Edits to a helical minibinder against an Hpt domain protein

The target was an Hpt domain-containing protein from Eubacteriales, and the sequence used may represent one domain of it.

Target sequence: MTIKQCYQAMGADFEEIFQRIPSEAMIRKFAVKFPEDKSFAELTKALEQGDVETAFRAAHTIKGLCLTLGFSHLTAPASELTELLRAGRLDGSEALYDQLAQAYNRTVELLRAVD

Starting binder, 77 residues: SLEERREELRRLIEEAKRRAVRVIEASGFDEDNPLVERLYDLVYRANLADLEEEEFIDEAERLLKKIERVMEEIEAQ

This is the structural model for those sequences.
Amino acid sequence: MTIKQCYQAMGADFEEIFQRIPSEAMIRKFAVKFPEDKSFAELTKALEQGDVETAFRAAHTIKGLCLTLGFSHLTAPASELTELLRAGRLDGSEALYDQLAQAYNRTVELLRAVD
Amino acid sequence: SLEERREELRRLIEEAKRRAVRVIEASGFDEDNPLVERLYDLVYRANLADLEEEEFIDEAERLLKKIERVMEEIEAQ
């Protein structure tokens, strides 16, 4: 599928990101690197270990990637988890992580189908 | 101030992305060209810079300088 079709399928707004990066080719180059970023795996591991500081940094990086790439469907759960972890808390993080993980895994699956 | 510098760098990164698109398109080079590959990589890294810490600010400034040099090299072809 094209990167434009991929954004539609994930529920993101391709026109919004195109206004900031007016090149479909450049958007594709950036977006297809998202599954290769290790921040989500780092987030998962840090939460399992109770390492709130590492989890915060990973979540913050994921939020930044989502904003940069226009993955608006991920921004809300990533932001909520980032703010919980910024406060030094793990209570409630499991529900936010599950929400983020579900959307993340779908996004990665779709991006891997981009030509 | 540090916050003003961060906002300025964010604006410069957005401008660099737009200019890089125009430079690549004007060049006629395809995506496999080594200069185009280098420019995409530099823009990608600048796009991911975390501007909340001082060392990230220095990294963004370094990347912007490299981006400008690669764009100039492409334009000189």
């Amino acid at each position: 599928m094209t990167i434009k079709q991929c954004y539609q399928a994930m529920g993101a707004d391709f026109e919004e990101i195109f206004q900031r990066i007016p090149s479909e080719a450049m958007i594709r180059k950036f977006a297809v690197k998202f599954p290769e970023d290790k921040s989500f795996a780092e987030l998962t591991k840090a939460l399992e270990q109770g390492d709130v500081e590492t989890a915060f940094r990973a979540a913050h990086t994921i939020k930044g990637l989502c904003l940069t790439l226009g993955f608006s469907h991920l921004t809300a759960p990533a932001s909520e988890l980032t703010e919980l972890l910024r406060a030094g808390r793990l209570d409630g993080s499991e529900a936010l992580y599950d929400q983020l993980a579900q959307a993340y895994n779908r996004t990665v699956e779709l991006l891997r189908a981009v030509d | 101030s540090l916050e003003e510098r961060r906002e300025e760098l964010r604006r410069l990164i957005e401008e660099a992305k737009r200019r890089a698109v125009r430079v690549i398109e004007a060049s006629g080079f395809d995506e496999d060209n080594p200069l185009v590959e280098r420019l995409y990589d530099l823009v990608y890294r600048a796009n991911l810079a975390d501007l909340e810490e001082e060392e990230f600010i220095d990294e963004a400034e370094r990347l912007l300088k490299k981006i400008e040099r690669v764009m100039e090299e492409i334009e000189a072809q």

The site on the target was mostly helical. One stretch ran from Gln19 and Arg20 through a loop (Ile21, Pro22 and Ser23) to Met26, Arg28, Lys29, Phe30 and Lys33. His60, Gly64, Leu65, Thr68, Leu69 and Arg86 completed the surface.

Every structure and every effect on binding described here came from computation, not from experiment. Each step edited the best design so far, called the reference, and was judged against it. The first reference was the starting binder, which could not be placed on the target with confidence.

Step 1. The edit p.Tyr44Leu, in the binder's second helix, was predicted to destabilize the complex. It replaced an aromatic ring and its hydroxyl with a smaller, branched hydrocarbon. Neither version had a reliable pose, so no particular contact could be blamed, and the edit was dropped.

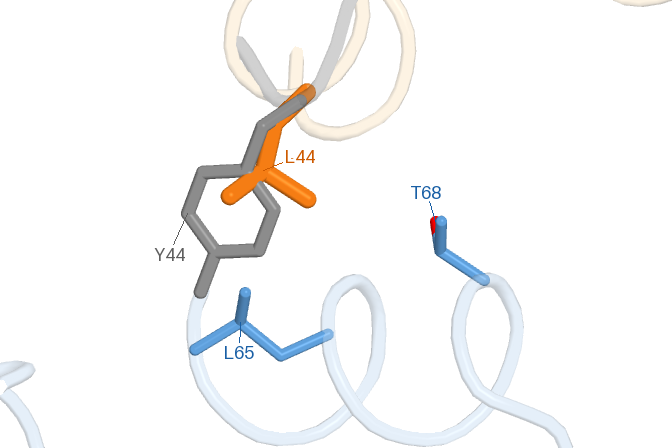
Close-up of p.Tyr44Leu with the old binder laid onto the new pose, showing the old side chain in gray, the new one in orange and target Leu65 and Thr68 in blue. Each close-up shows one of several predicted models, with close polar atoms joined by dashes; the text follows the consensus of the predictions, so the two can differ.

Step 2. For the p.Lys17Phe variant, in the first helix, the predicted affinity held roughly steady. A flexible, positively charged side chain became a bulky, neutral one, and the binder's placement remained too uncertain to interpret. Lys17 stayed in the reference.

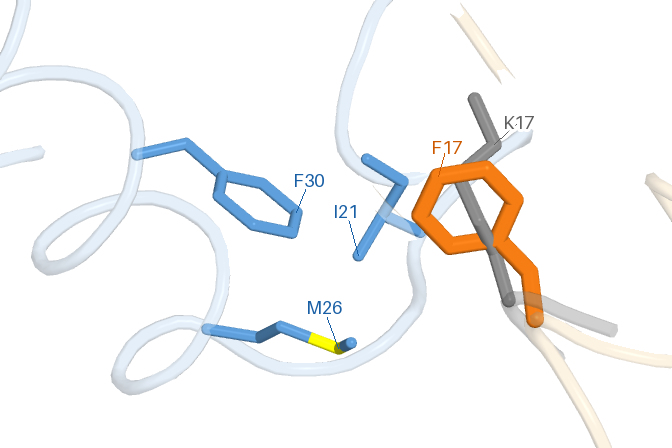
The p.Lys17Phe edit with target Ile21, Met26 and Phe30.

Step 3. When p.Tyr44Gln was applied, computed binding went down. Again there was no dependable pose to read. A polar amide had now fared poorly here, as had nonpolar leucine, which suggested that tyrosine's size or ring mattered. Tyr44 was kept.

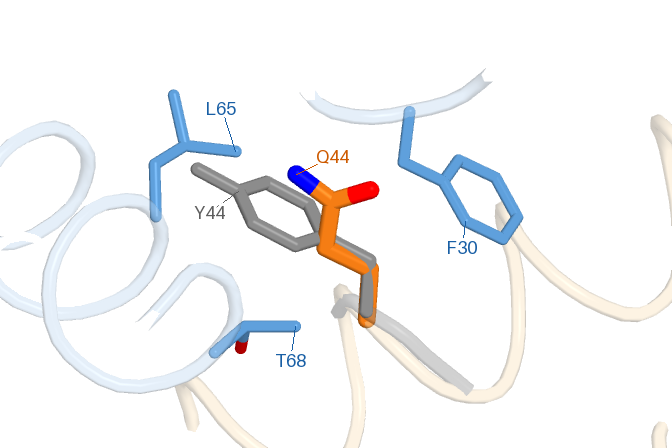
The p.Tyr44Gln edit, with the old binder laid onto the new pose, beside target Phe30, Leu65 and Thr68.

Step 4. The p.Arg18Ala variant was predicted to be a weaker binder than the reference. Alanine removed both the charge and most of the reach of this first-helix arginine. Without a trustworthy pose, contacts could not show which loss mattered, and Arg18 was retained.

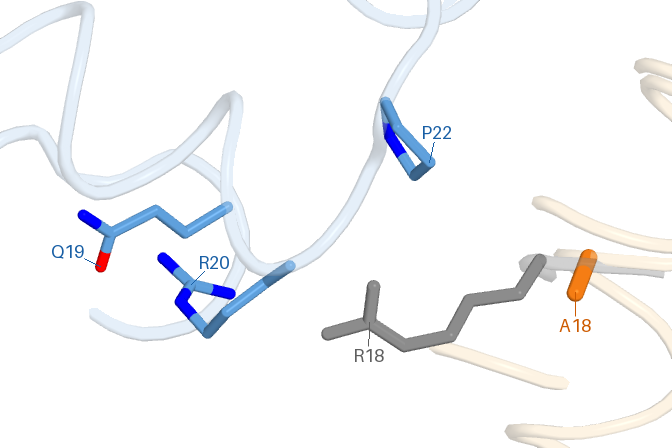
The p.Arg18Ala edit with target Gln19, Arg20 and Pro22.

Step 5. Relative to the reference, p.Leu48Glu reduced modelled binding. It put a negative charge in place of a hydrophobic side chain on the second helix. Burying a charge is generally costly, but the geometry was too uncertain to say whether that happened here. Leu48 remained.

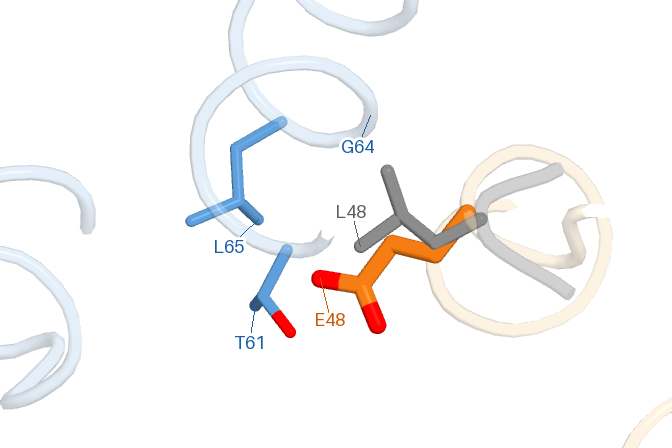
The p.Leu48Glu edit, with the old binder laid onto the new pose, beside target Thr61, Gly64 and Leu65.

Step 6. The predicted outcome of p.Asn47Gln, also in the second helix, was a less stable complex. The edit preserved the amide and lengthened the side chain by one methylene group. Neither binder settled convincingly on the target, so the loss went unexplained, and the edit was discarded.

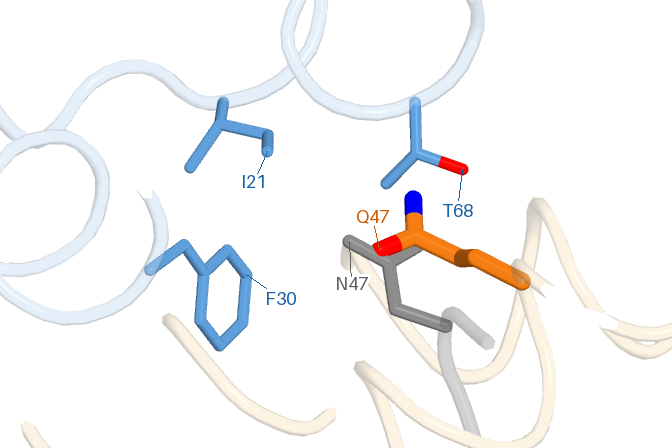
The p.Asn47Gln edit with target Ile21, Phe30 and Thr68.

Step 7. For the p.Tyr40Glu variant, the computed affinity improved. Whereas the tyrosine version had no reliable placement, this binder did, with Glu40 on its second helix lying against target Lys29 and forming a salt bridge to it. A carboxylate suited this positively charged stretch of the target, and the pairing plausibly helped to fix the binder's orientation. The variant became the reference.

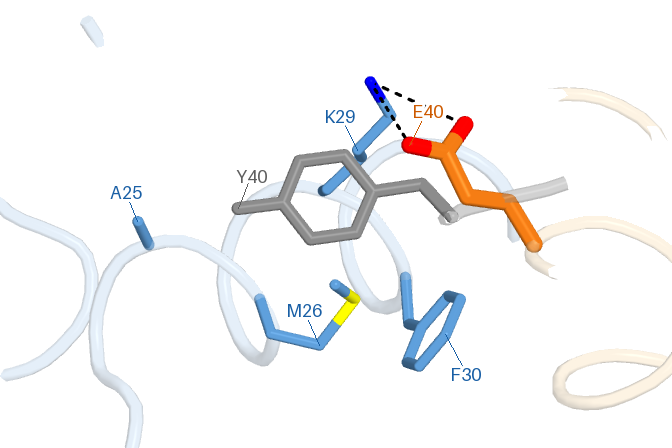
The p.Tyr40Glu edit with target Ala25, Met26, Lys29 and Phe30.

Step 8. When p.Tyr44Phe was applied, predicted binding stayed about flat. Tyr44 had rested against target Phe30, Lys33 and Leu65; in a shifted pose, Phe44 met Ile21, Phe30 and Thr68. Binder Lys17 gained a hydrogen bond to the backbone of target Arg20, and binder Glu40 reached target Met26 and Phe30. In exchange, binder Val21, Val43 and Asn47 lost their packing against target Met26, Phe30 and Gly64, respectively. The hydroxyl therefore seemed dispensable as long as the ring remained. With no clear gain, the reference kept tyrosine.

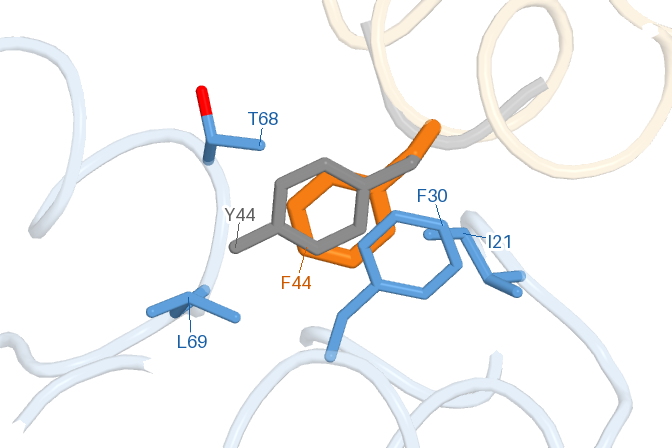
The p.Tyr44Phe edit, with the old binder laid onto the new pose, beside target Ile21, Phe30, Thr68 and Leu69.

Step 9. The p.Lys17Ala variant was predicted to be a far stronger binder than the reference. Lys17 had only grazed target Thr68, and Ala17 merely brushed Arg20 and Ile21, but the pose moved. Binder Arg18 came to rest on target Pro22, and binder Val21 on Pro22 and Ser23. Meanwhile, binder Ile24 left target Met26, binder Phe29 left target Ala25, and binder Glu25 lost its hydrogen bond to target Ser23. Since bulky phenylalanine had made little difference at position 17 in the starting binder, small size seemed a likelier cause than loss of charge, perhaps letting the first helix settle against the target's loop. This edit was carried forward alongside p.Tyr40Glu.

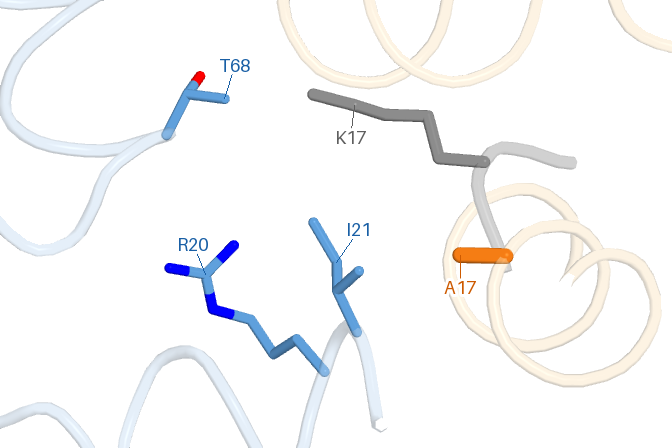
The p.Lys17Ala edit with target Arg20, Ile21 and Thr68.

Step 10. Relative to the new reference, p.Val21Ala sharply reduced computed binding. From the first helix, Val21 had spanned target Pro22, Ser23 and Met26, whereas alanine reached only Pro22. Valine's branched side chain apparently filled the space where the target's loop met the following helix. Val21 was retained.

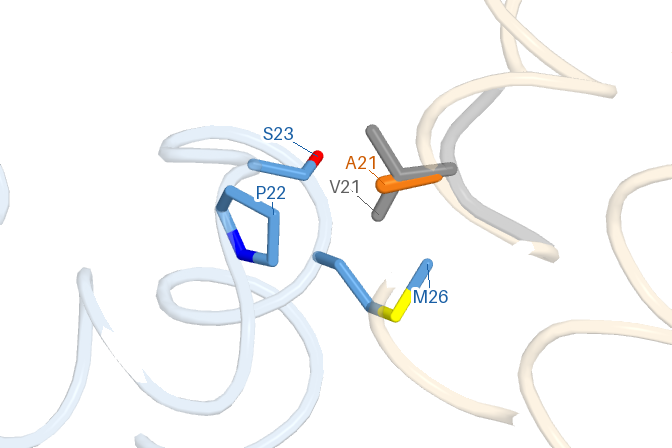
The p.Val21Ala edit with target Pro22, Ser23 and Met26.

Step 11. The edit p.Val43Met, in the second helix, was predicted to destabilize the complex greatly. Val43 had sat against target Phe30, but the longer methionine made only glancing contact with Met26 and Phe30. Although binder Glu14 gained packing against target Arg20, binder Val21 and Glu40 both lost theirs against Met26, and the backbone of binder Glu31 lost its hydrogen bond to target Lys29. The extra length may have disturbed the fit of the surrounding interface. The edit was dropped.

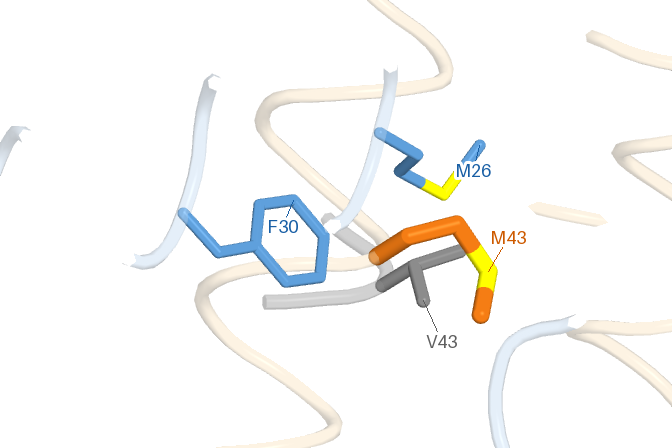
The p.Val43Met edit with target Met26 and Phe30.

Step 12. For p.Tyr44Leu, now made in the current reference, the predicted affinity declined steeply. Tyr44 had lain against target Phe30 and Lys33, and leucine held on to Phe30 alone. A new contact between binder Glu14 and target Arg20 did not compensate. Together with the glutamine and phenylalanine variants, this pointed to a preference for a broad aromatic ring that hydrophobicity alone could not satisfy. Tyr44 stayed.

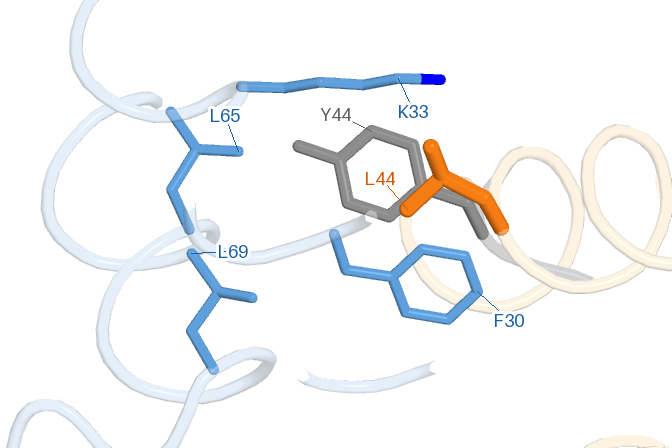
The p.Tyr44Leu edit with target Phe30, Lys33, Leu65 and Leu69.

Step 13. When p.Leu48Tyr was applied, modelled binding fell a long way. Leu48 had nestled against target Leu65 and Thr68; tyrosine kept Leu65 but traded Thr68 for Thr61. The long, rigid ring probably fitted this patch of target helix less well than leucine did, and the reference was left unchanged.

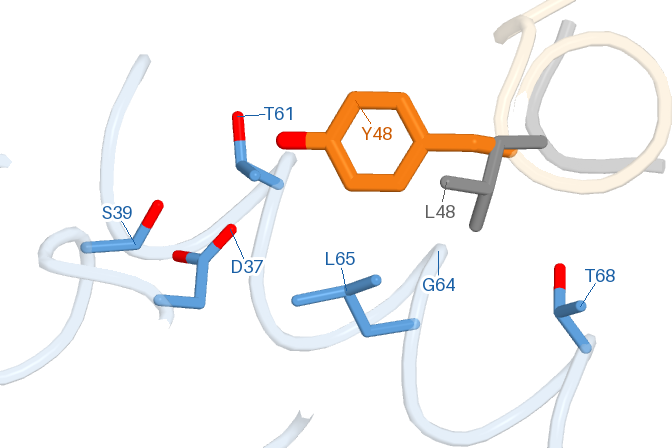
The p.Leu48Tyr edit with target Asp37, Ser39, Thr61, Gly64, Leu65 and Thr68.

Step 14. The p.Arg18Val variant was about equal to the reference in predicted binding. Arg18 had formed a hydrogen bond to the backbone of target Gln19 and leaned on Pro22, and valine preserved only the proline contact. Given the loss with alanine in the starting binder, enough bulk to cover Pro22 may have mattered more than the charge or hydrogen bond. The reference kept Arg18.

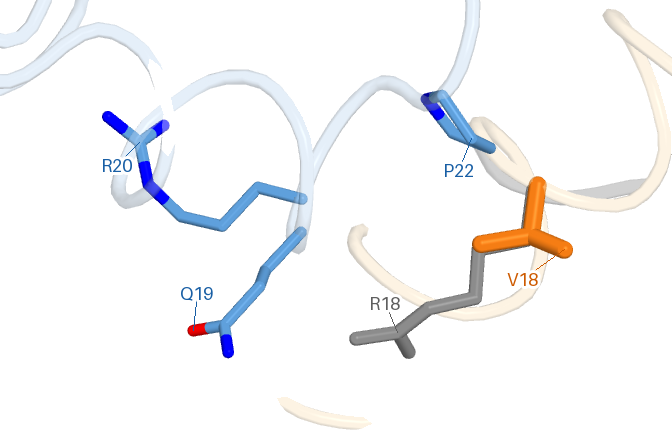
The p.Arg18Val edit with target Gln19, Arg20 and Pro22.

Step 15. The effect of p.Leu48Gln was a large reduction in computed binding. Glutamine still touched target Leu65 but gave up leucine's packing against Thr68, and a polar amide was presumably a poor partner for a largely nonpolar surface. Glutamate, tyrosine and glutamine had all done worse here, suggesting a need for a medium-sized hydrocarbon. Leu48 was retained.

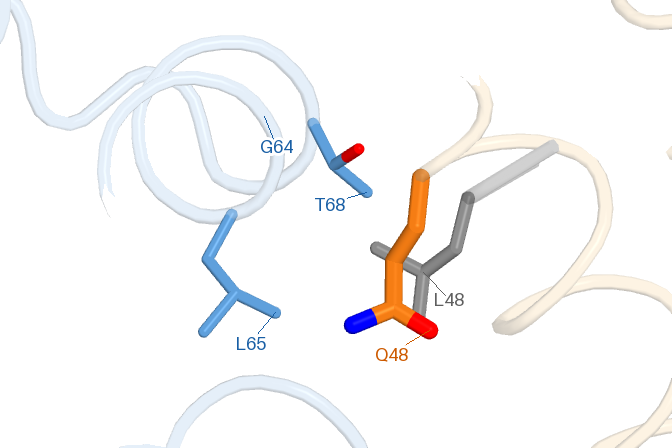
The p.Leu48Gln edit with target Gly64, Leu65 and Thr68.

Step 16. The edit p.Phe56Gly, in the third helix, was predicted to stabilize the complex. Neither residue made a persistent contact with the target, so the contacts did not explain the gain. Glycine usually weakens helices, which made this a poor basis for a general rule. The variant became the reference.

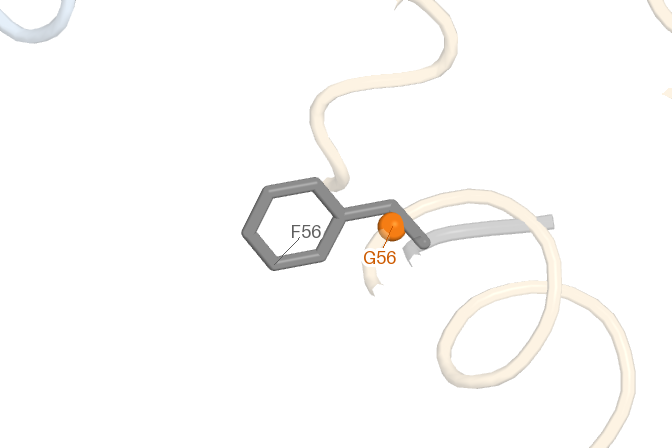
The p.Phe56Gly edit, with no target residue close enough to be drawn.

The best design overall combined p.Lys17Ala, p.Tyr40Glu and p.Phe56Gly. It was predicted to bind far better than the starting binder, and its interface was modelled with confidence.

Final binder: SLEERREELRRLIEEAARRAVRVIEASGFDEDNPLVERLEDLVYRANLADLEEEEGIDEAERLLKKIERVMEEIEAQ

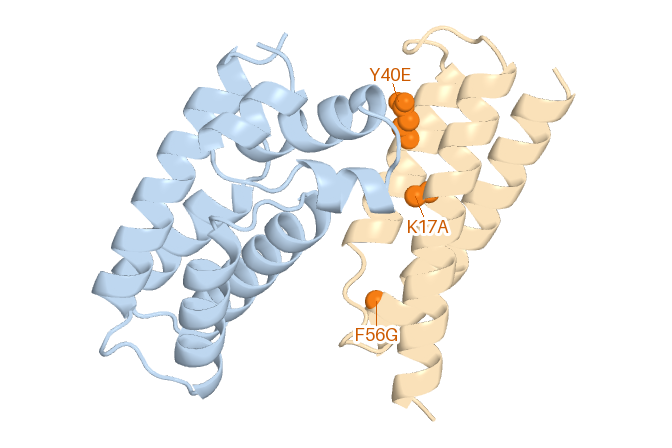
The whole final complex, with the target in pale blue, the binder in pale orange and the side chains that differ from the start as orange spheres.

For this target, the predictions favored a close fit by the binder's first two helices. On the first, they favored a small alanine at position 17, a side chain at 18 large enough to cover target Pro22, and valine at 21 against Pro22, Ser23 and Met26. On the second, they favored glutamate at 40 to pair with target Lys29, a compact valine at 43 and an aromatic ring at 44 against Phe30, and leucine at 48 against Leu65 and Thr68.

Other contacts completed the final model, though their individual worth was not established. Binder Glu14 lay against target Arg20, and binder Glu31 formed a salt bridge with target Arg28 while its backbone hydrogen-bonded to Lys29. Hydrogen bonds also joined the backbone of binder Asn47 to target Thr68, and binder Asp50 to target His60.

The predictions argued against trimming binder positions 18 or 21 to alanine, lengthening 43 or 47, removing the ring at 44, and placing a charged, polar or bulky aromatic side chain at 48.